The target was a cupin domain-containing protein from Saccharospirillaceae, with this sequence: MAEIEHMTKPIKAIKIAGETDNPFPEEFHKKMGRSVCRGLSDQFGLTGFGVNLETILPGGSSGLKHWHTESEEFVYVLSGKLVLLYGDESFELTAGDCMGFKANEGQGHRLVNRTEYVASFIVVGSRSDTDKAVYDEDDFQWVVKENGDWVGSRKNGEPY

The binder was an antibody Fv, whose heavy and light chains began as follows: VH: QVQLVQSGAEVKKPGASVKVSCKASGYSFIKYGINWMRQAPGQGLEWMGWIKPRGGTTKYADKFQGRVTFTLDTSISTAYMELSRLRSDDTAVYYCARLDQFIDALAYWGQGTLVTVSS VL: DVVMTQSPLSLPVTLGQPASISCRSSQSLLFSNGNTYLHWYLQKPGQSPQLLIYKVSNRASGVPDRFSGSGSGTDFTLKISRVEAEDVGVYYCMQDLYSPRTFGQGTKLEIK

Modelled complex:
């Protein structure tokens, strides 16, 4: 276990540098749209769960629709209007609306900004070393190499 | 643009320790692991290990286990490699590098840090 | 550890002529996602290594198309169709599937 120094005092979340890198194969980038992720829990060295501030630009989304085998997720909308796609249903969410996703329910979720205005939400997810994200609507999965690195894969084992 | 800038050259005596820094910019430091390699004069490249900023997970090549320590300071986006009980055959250029997760290869390398161990 | 063996170790080449470097791994580098994790690096004199080819045959950004990679499983080849003065340096193959990550011994390319 390496020594890591972390923040020990309160900070303004919006002052944390936002991340726009997209590690998914390029063919998914248009569908996912533009967003800015700020890792909040990581700033303080929290390891039991992740907390991110997600800023979703017009036409953007939370990512690909997915569910987790072991991790639970919780979202709380801070601003704007988002459409929650959950299984075969959709719900409009605005500031103050929240939703929880139990592990292994088999129903994918995705938040989409269909407005011309920026939206934002907090997402919390528990962490498990054996968790898997399942993408039922996309030909994609994360797999781990023998050296421990995670890489993307088509579900049939063909490369991207 | 991703950039890794390493600390300057060091001269050390046998038995001492050295700590090389690698300052990252142009990306979210917490998201990507830092790999360390070295290259002795006139020799090839040798992987020393890796540290993942999230959670502090490390992997050390067996050859260096017990002598090398990787640490981080996330507030200044800097990774450190410390090698102890130095020997003359630890004389090398030490490199940090980061994966490009889109292409799955070590694409970003620091400029290297020469460590000379001599009596 | 996966042993990476390069041939030749020294490669004098006439400017404008082709060059070929062989790399062999002691284990297959093919992973279940269909990718083969073999990369090539060029280290020009006095510089850090630079990624040249990733996953056997894909050129890194900015790499001229005279560089090509091929191979599968355990046997790999880097080719330069016409060597230029700027290609001088040491070429390394590297496997990125198994821990520890390992490099070939290097092939020093020089203009003769």
């Amino acid at each position: 276990m390496a020594e890591i120094e972390h923040m020990t005092k309160p900070i303004k979340a919006i002052k944390i540098a936002g991340e726009t890198d997209n590690p998914f194969p390029e063919e998914f980038h248009k569908k996912m749209g533009r967003s800015v992720c700020r890792g909040l829990s990581d700033q303080f060295g929290l390891t039991g769960f992740g907390v991110n501030l997600e800023t979703i630009l017009p036409g953007g989304s939370s990512g690909l629709k997915h569910w987790h085998t072991e991790s639970e997720e919780f979202v709380y909308v801070l601003s704007g209007k988002l459409v929650l796609l959950y299984g075969d249903e959709s719900f409009e969410l605005t500031a103050g609306d929240c939703m929880g996703f139990k592990a292994n329910e088999g129903q994918g979720h995705r938040l989409v900004n269909r407005t011309e205005y920026v939206a934002s939400f907090i997402v919390v997810g528990s962490r498990s070393d054996t968790d898997k994200a399942v993408y039922d609507e996309d030909d994609f999965q994360w797999v781990v190499k023998e050296n421990g690195d995670w890489v993307g894969s088509r579900k049939n084992g063909e490369p991207y | 643009q991703v950039q890794l800038v390493q600390s300057g050259a060091e001269v050390k005596k046998p038995g001492a320790s050295v700590k090389v820094s690698c300052k990252a910019s142009g990306y979210s430091f917490i998201k990507y692991g830092i790999n360390w390699m070295r290259q002795a004069p006139g020799q090839g490249l040798e992987w020393m290990g890796w540290i993942k900023p999230r959670g502090g997970t490390t992997k050390y090549a067996d050859k260096f286990q017990g002598r090398v320590t990787f640490t981080l300071d996330t507030s200044i986006s800097t990774a450190y490699m410390e090698l102890s009980r130095l020997r003359s055959d630890d004389t090398a250029v030490y490199y940090c590098a980061r994966l490009d997760q889109f292409i799955d290869a070590l694409a970003y390398w620091g400029q290297g840090t020469l460590v000379t161990v001599s009596s | 550890d996966v042993v990476m063996t390069q041939s030749p170790l020294s490669l004098p080449v006439t400017l404008g002529q082709p060059a070929s470097i062989s790399c062999r791994s002691s284990q297959s580098l093919l992973f279940s996602n269909g990718n083969t994790y073999l990369h090539w690096y060029l280290q020009k004199p006095g510089q850090s290594p630079q990624l040249l080819i990733y996953k056997v045959s894909n050129r890194a950004s900015g790499v001229p198309d005279r560089f090509s990679g091929s191979g599968s499983g355990t046997d790999f080849t880097l080719k330069i169709s016409r060597v230029e003065a700027e290609d001088v340096g040491v070429y390394y193959c590297m496997q990125d599937l198994y821990s520890p990550r390992t490099f070939g011994q290097g092939t020093k390319l020089e203009i003769k």

Residues are numbered sequentially along each chain. On the target, the heavy chain met the N-terminal segment, the loop around E19 and helical D42, while the light chain met the strands and loops from V143 to Y160. Every structure and effect on binding described here came from computation rather than experiment.

## Trial 1

Light N33 hydrogen-bonded to the backbone of target G152 and lay against S153, while light R101 formed a salt bridge with target D149. Consider light N33Q with R101Y, which was predicted to worsen binding greatly. No reliable pose emerged, so contacts could not explain the loss. The starting design remained the parent, the best design so far.

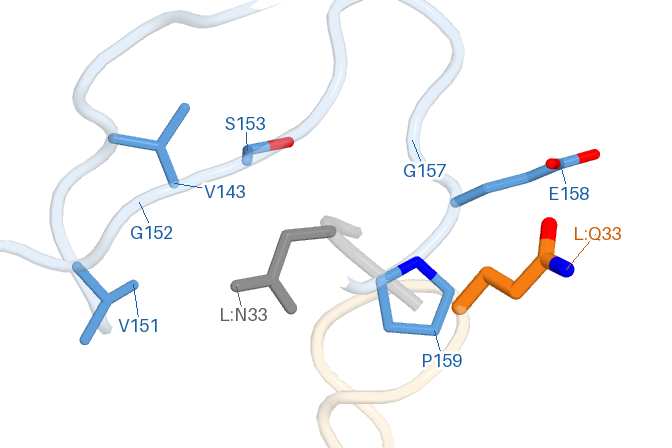
Light N33Q overlaid on the parent's pose near target G152 and S153, with the old side chain gray, the new one orange and target residues blue. Each close-up shows one of several predicted models, with close polar atoms joined by dashes; the text goes by what most predictions agree on, which may be fewer bonds.

## Trial 2

Light F31V shrank a ring resting on target V143, V144, K145 and V151, and light R101L removed the partner of target D149. Relative to the parent, the pair made a far poorer predicted binder. Lost hydrophobic packing may have contributed, but the variant could not be placed confidently.

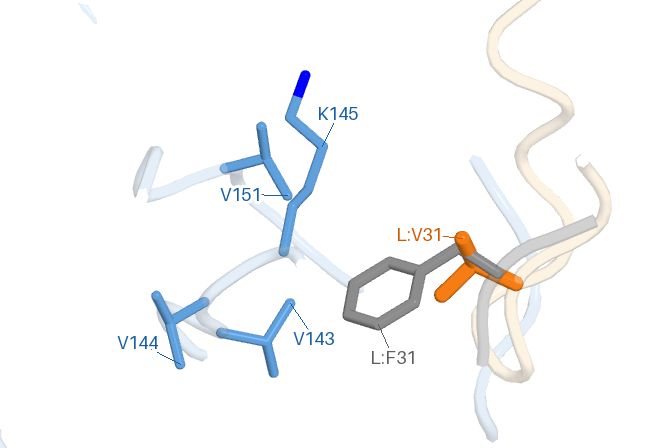
Light F31V overlaid on the parent's pose beside target V143, V144, K145 and V151.

## Trial 3

Heavy F102K replaced a ring lying against target E26, and light R101I replaced the arginine paired with target D149. For this variant, binding was expected to be stronger than the parent's, and it became the new parent.

Heavy K102 rested on target H29, while light I101 made no lasting contact. Lysine may have suited the acidic surroundings, though neither mutation was tested alone. Evidently the D149 salt bridge was not indispensable.

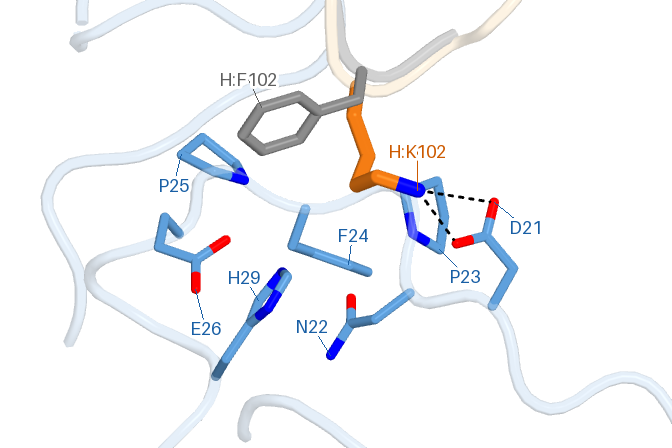
Heavy F102K near target D21, E26 and H29.

## Trial 4

Heavy S28 and G56 used their backbones to hydrogen-bond with target E19 and A2, respectively. The heavy S28D, G56L variant was predicted to lose affinity. Heavy D28 kept E19 and added a bond to the backbone of target G39, but heavy L56 traded the A2 bond for packing against target I4. That bond may have depended on glycine's conformational freedom.

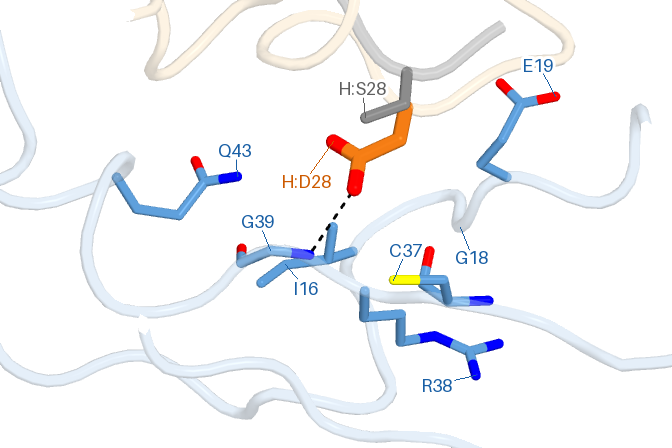
Heavy S28D near target E19 and G39.

## Trial 5

Light N33D altered the residue contacting target G152 and S153, and light I101R restored arginine where isoleucine had found no partner. Given both, the binder was predicted to bind better, and they were carried forward.

Light D33 kept S153 but lost the G152 bond. Light R101 regained its salt bridge, and light D96 recovered a hydrogen bond to target N147. This restored polar network plausibly helped, although the mutations' shares could not be separated.

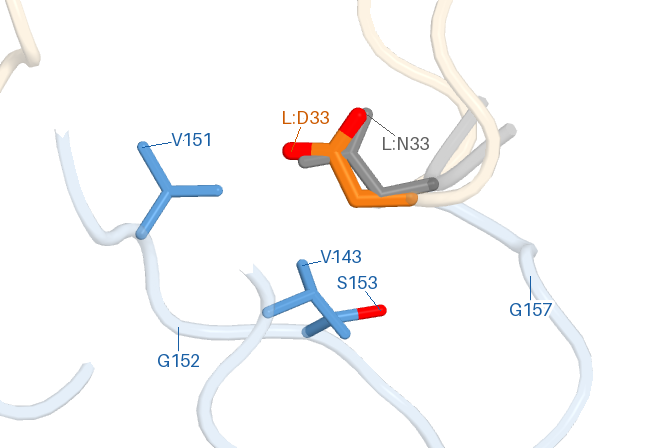
Light N33D beside target G152 and S153.

## Trial 6

Heavy Q101 leaned on target P23. Light D96 formed a salt bridge with target K145 and hydrogen-bonded to N147, but sat near the like-charged D149. Following heavy Q101F and light D96N, the binder was expected to bind about as tightly as the parent, which was retained.

Heavy F101 still touched P23, and light N96 kept its hydrogen bonds. Neutralizing the aspartate removed both an attraction and a repulsion, which may have cancelled.

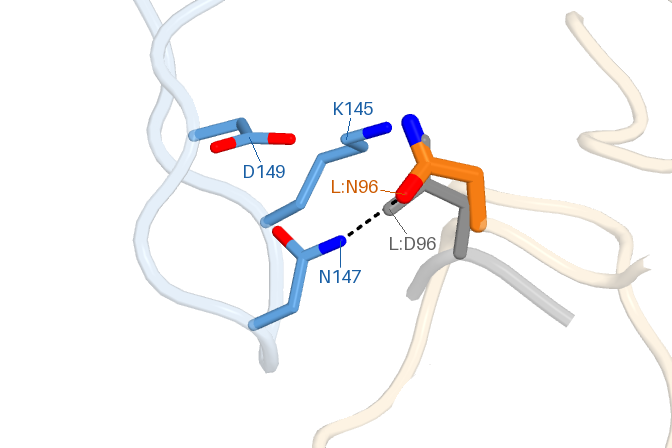
Light D96N among target K145, N147 and D149.

## Trial 7

Light D96 and L97 together gripped target K145 through N147. Consider light D96G with L97I, which greatly worsened predicted binding. Light G96 kept only backbone bonds, and light I97 lost both the packing on K145 and a backbone bond to E146. A flexible glycine beside a beta-branched residue may have disturbed the loop's fit.

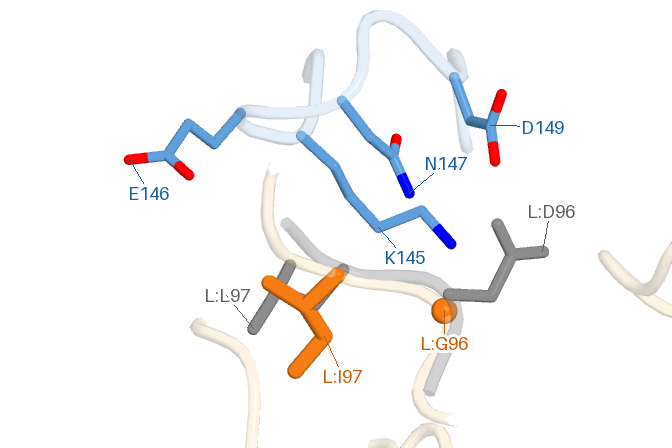
Light D96G and L97I beside target K145, E146 and N147.

## Trial 8

Light S32E and N35Y changed residues that only grazed target G157 and P159, respectively. Relative to the parent, they made a better predicted binder, and both were kept.

Light Y35 lay against P159 and hydrogen-bonded to the backbone of target Y160, while light E32 remained peripheral. Heavy Y32 also gained a bond to target E19. Aromatic rings pack well on proline, so the new tyrosine plausibly contributed, though it was not tested alone.

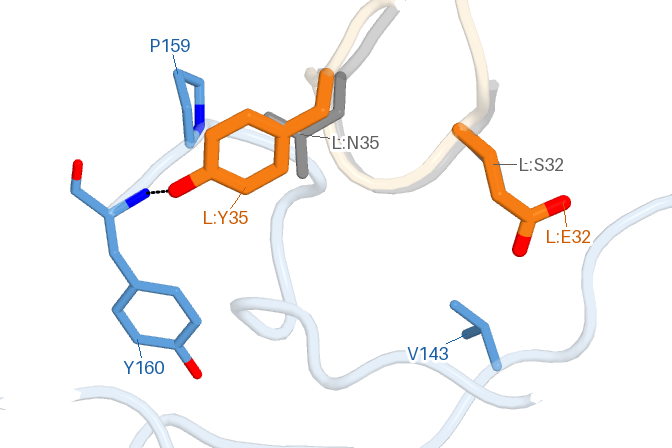
Light N35Y and S32E with target V143, P159 and Y160.

## Trial 9

Light F31Y added a hydroxyl to the ring on the target's V143 patch, and light Y98K replaced a ring touching target E146. For this variant, binding was expected to be weaker than the parent's.

Light Y31 exchanged packing on target V144 for a bond to its backbone, and light K98 formed a salt bridge with E146. These polar contacts may not have repaid the cost of shedding water.

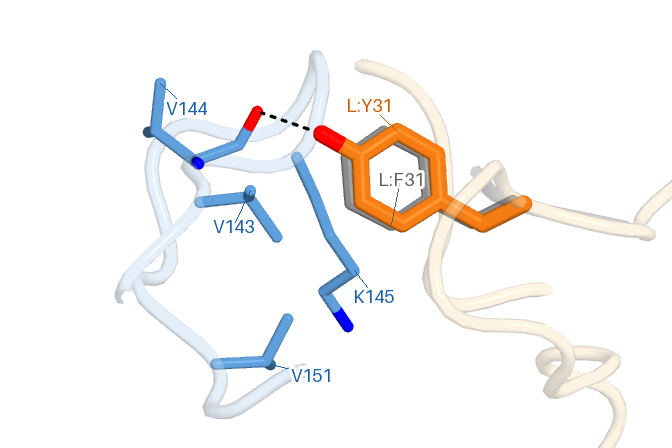
Light F31Y against target V143, V144, K145 and V151.

## Trial 10

Light D33 now rested on target V151 and S153, and light Y98 on target E146. The light D33E, Y98F variant was predicted to lose much of its affinity. Light F98 kept its contact, but light E33 merely brushed target N156 through P159, and light F31 lost V151. The longer acid perhaps fitted poorly and displaced its neighbors.

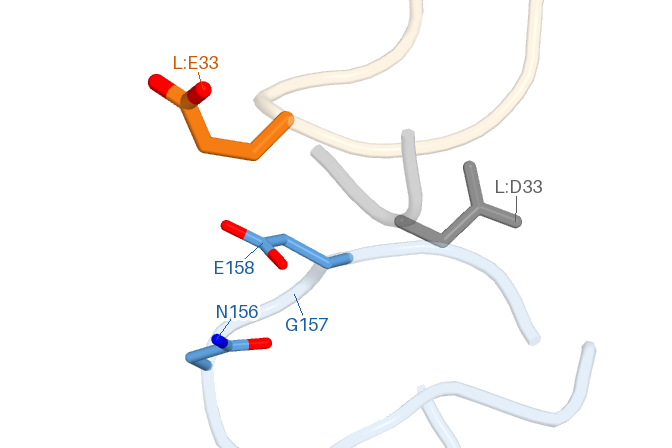
Light D33E near target N156, G157 and E158, with the parent overlaid on the variant's pose.

## Trial 11

Heavy I51 touched target A2, and light F31 covered the valine patch. Given heavy I51Y and light F31Y, the binder was predicted to bind worse. Heavy Y51 moved to target I4, while light Y31 again bonded to the target's V144 backbone, this time losing V151. Both Y31 variants thus gave up some packing, suggesting a preference for phenylalanine, although each carried another mutation.

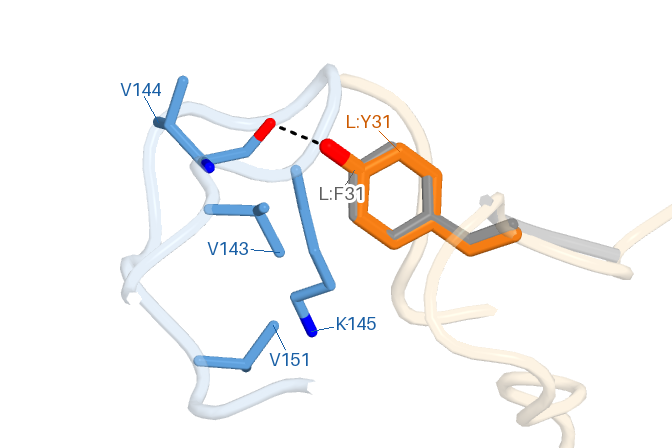
Light F31Y with target V143, V144, K145 and V151.

## Trial 12

Heavy K31 lay against target E19, while heavy K102 by now only skimmed target D21 and N22. Following heavy K31N and K102F, the binder was expected to bind less tightly.

Heavy N31 hydrogen-bonded to E19, but heavy S28 and Y32 lost their bonds to it, and heavy F102 scarcely reached the target. Removing positive charge beside an acidic loop may have been costly.

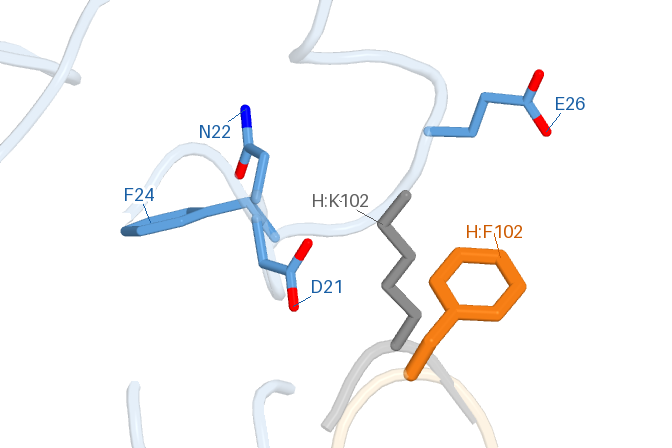
Heavy K102F near target D21, N22, F24 and E26.

## Trial 13

Light G34 shared a backbone hydrogen bond with target G157, and light D96 held target K145 and N147. Consider light G34D with D96G, which was computed to weaken binding severely. No trustworthy pose was available to explain this, though removing one glycine and introducing another could have reshaped both loops.

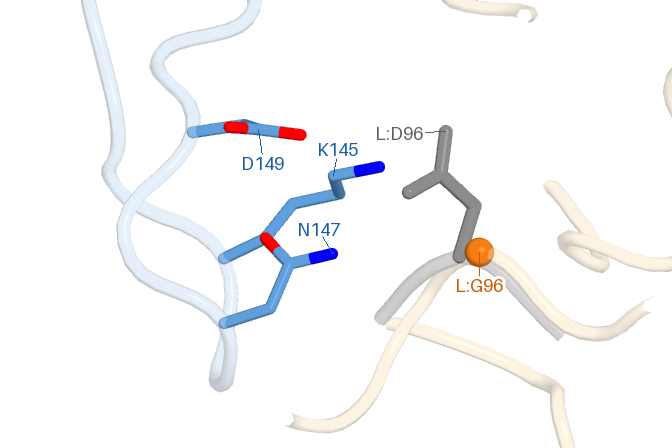
Light D96G with target K145, N147 and D149.

## Trial 14

Heavy D104E lengthened a side chain touching target V151, and light Y35H replaced the ring engaging target P159 and Y160. Relative to the parent, they made a far poorer predicted binder. Heavy E104 kept V151, whereas light H35 hardly reached either partner, suggesting that the smaller ring could not supply tyrosine's packing and hydrogen bond.

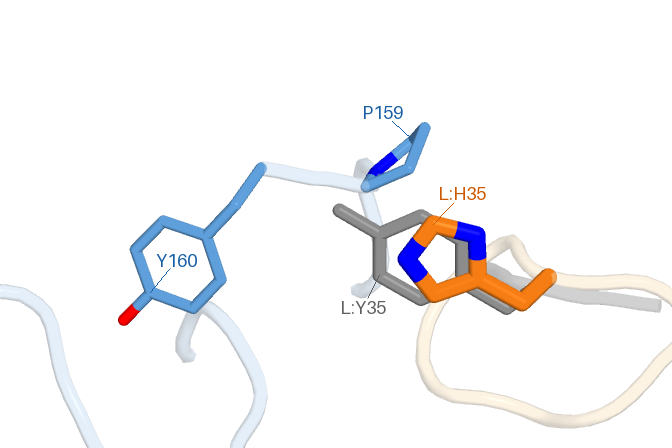
Light Y35H beside target P159 and Y160.

## The resulting design

The best design came from trial 8 and carried heavy F102K with light S32E, N33D and N35Y. Its interface was modelled confidently, and its predicted binding was far better than the starting design's.

Its sequence was: VH: QVQLVQSGAEVKKPGASVKVSCKASGYSFIKYGINWMRQAPGQGLEWMGWIKPRGGTTKYADKFQGRVTFTLDTSISTAYMELSRLRSDDTAVYYCARLDQKIDALAYWGQGTLVTVSS VL: DVVMTQSPLSLPVTLGQPASISCRSSQSLLFEDGYTYLHWYLQKPGQSPQLLIYKVSNRASGVPDRFSGSGSGTDFTLKISRVEAEDVGVYYCMQDLYSPRTFGQGTKLEIK

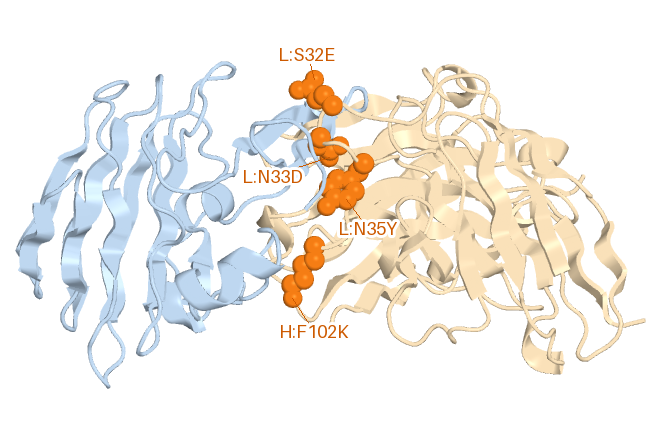
The final complex, with the target pale blue, the binder pale orange and the mutated side chains as orange spheres.

In the light chain, the predictions favored phenylalanine at 31 on the target's valine patch, a short aspartate at 33, glycine at 34 and tyrosine at 35 against target P159. Light 96 accepted aspartate or asparagine and, with leucine at 97, held target K145 through N147. Arginine at light 101 paired with target D149, though it was not essential.

In the heavy chain, they favored lysines at 31 and 102 near the target's acidic loop. Heavy R54 paired with target D42, and the framework backbone at heavy L72 and T74 held the target's N-terminal segment.

The changes to avoid, all judged from paired mutations, included glycine at light 96, longer side chains at light 33, histidine at light 35, and valine or tyrosine at light 31. Overall, the predictions favored new polar contacts that preserved existing packing over those that replaced it.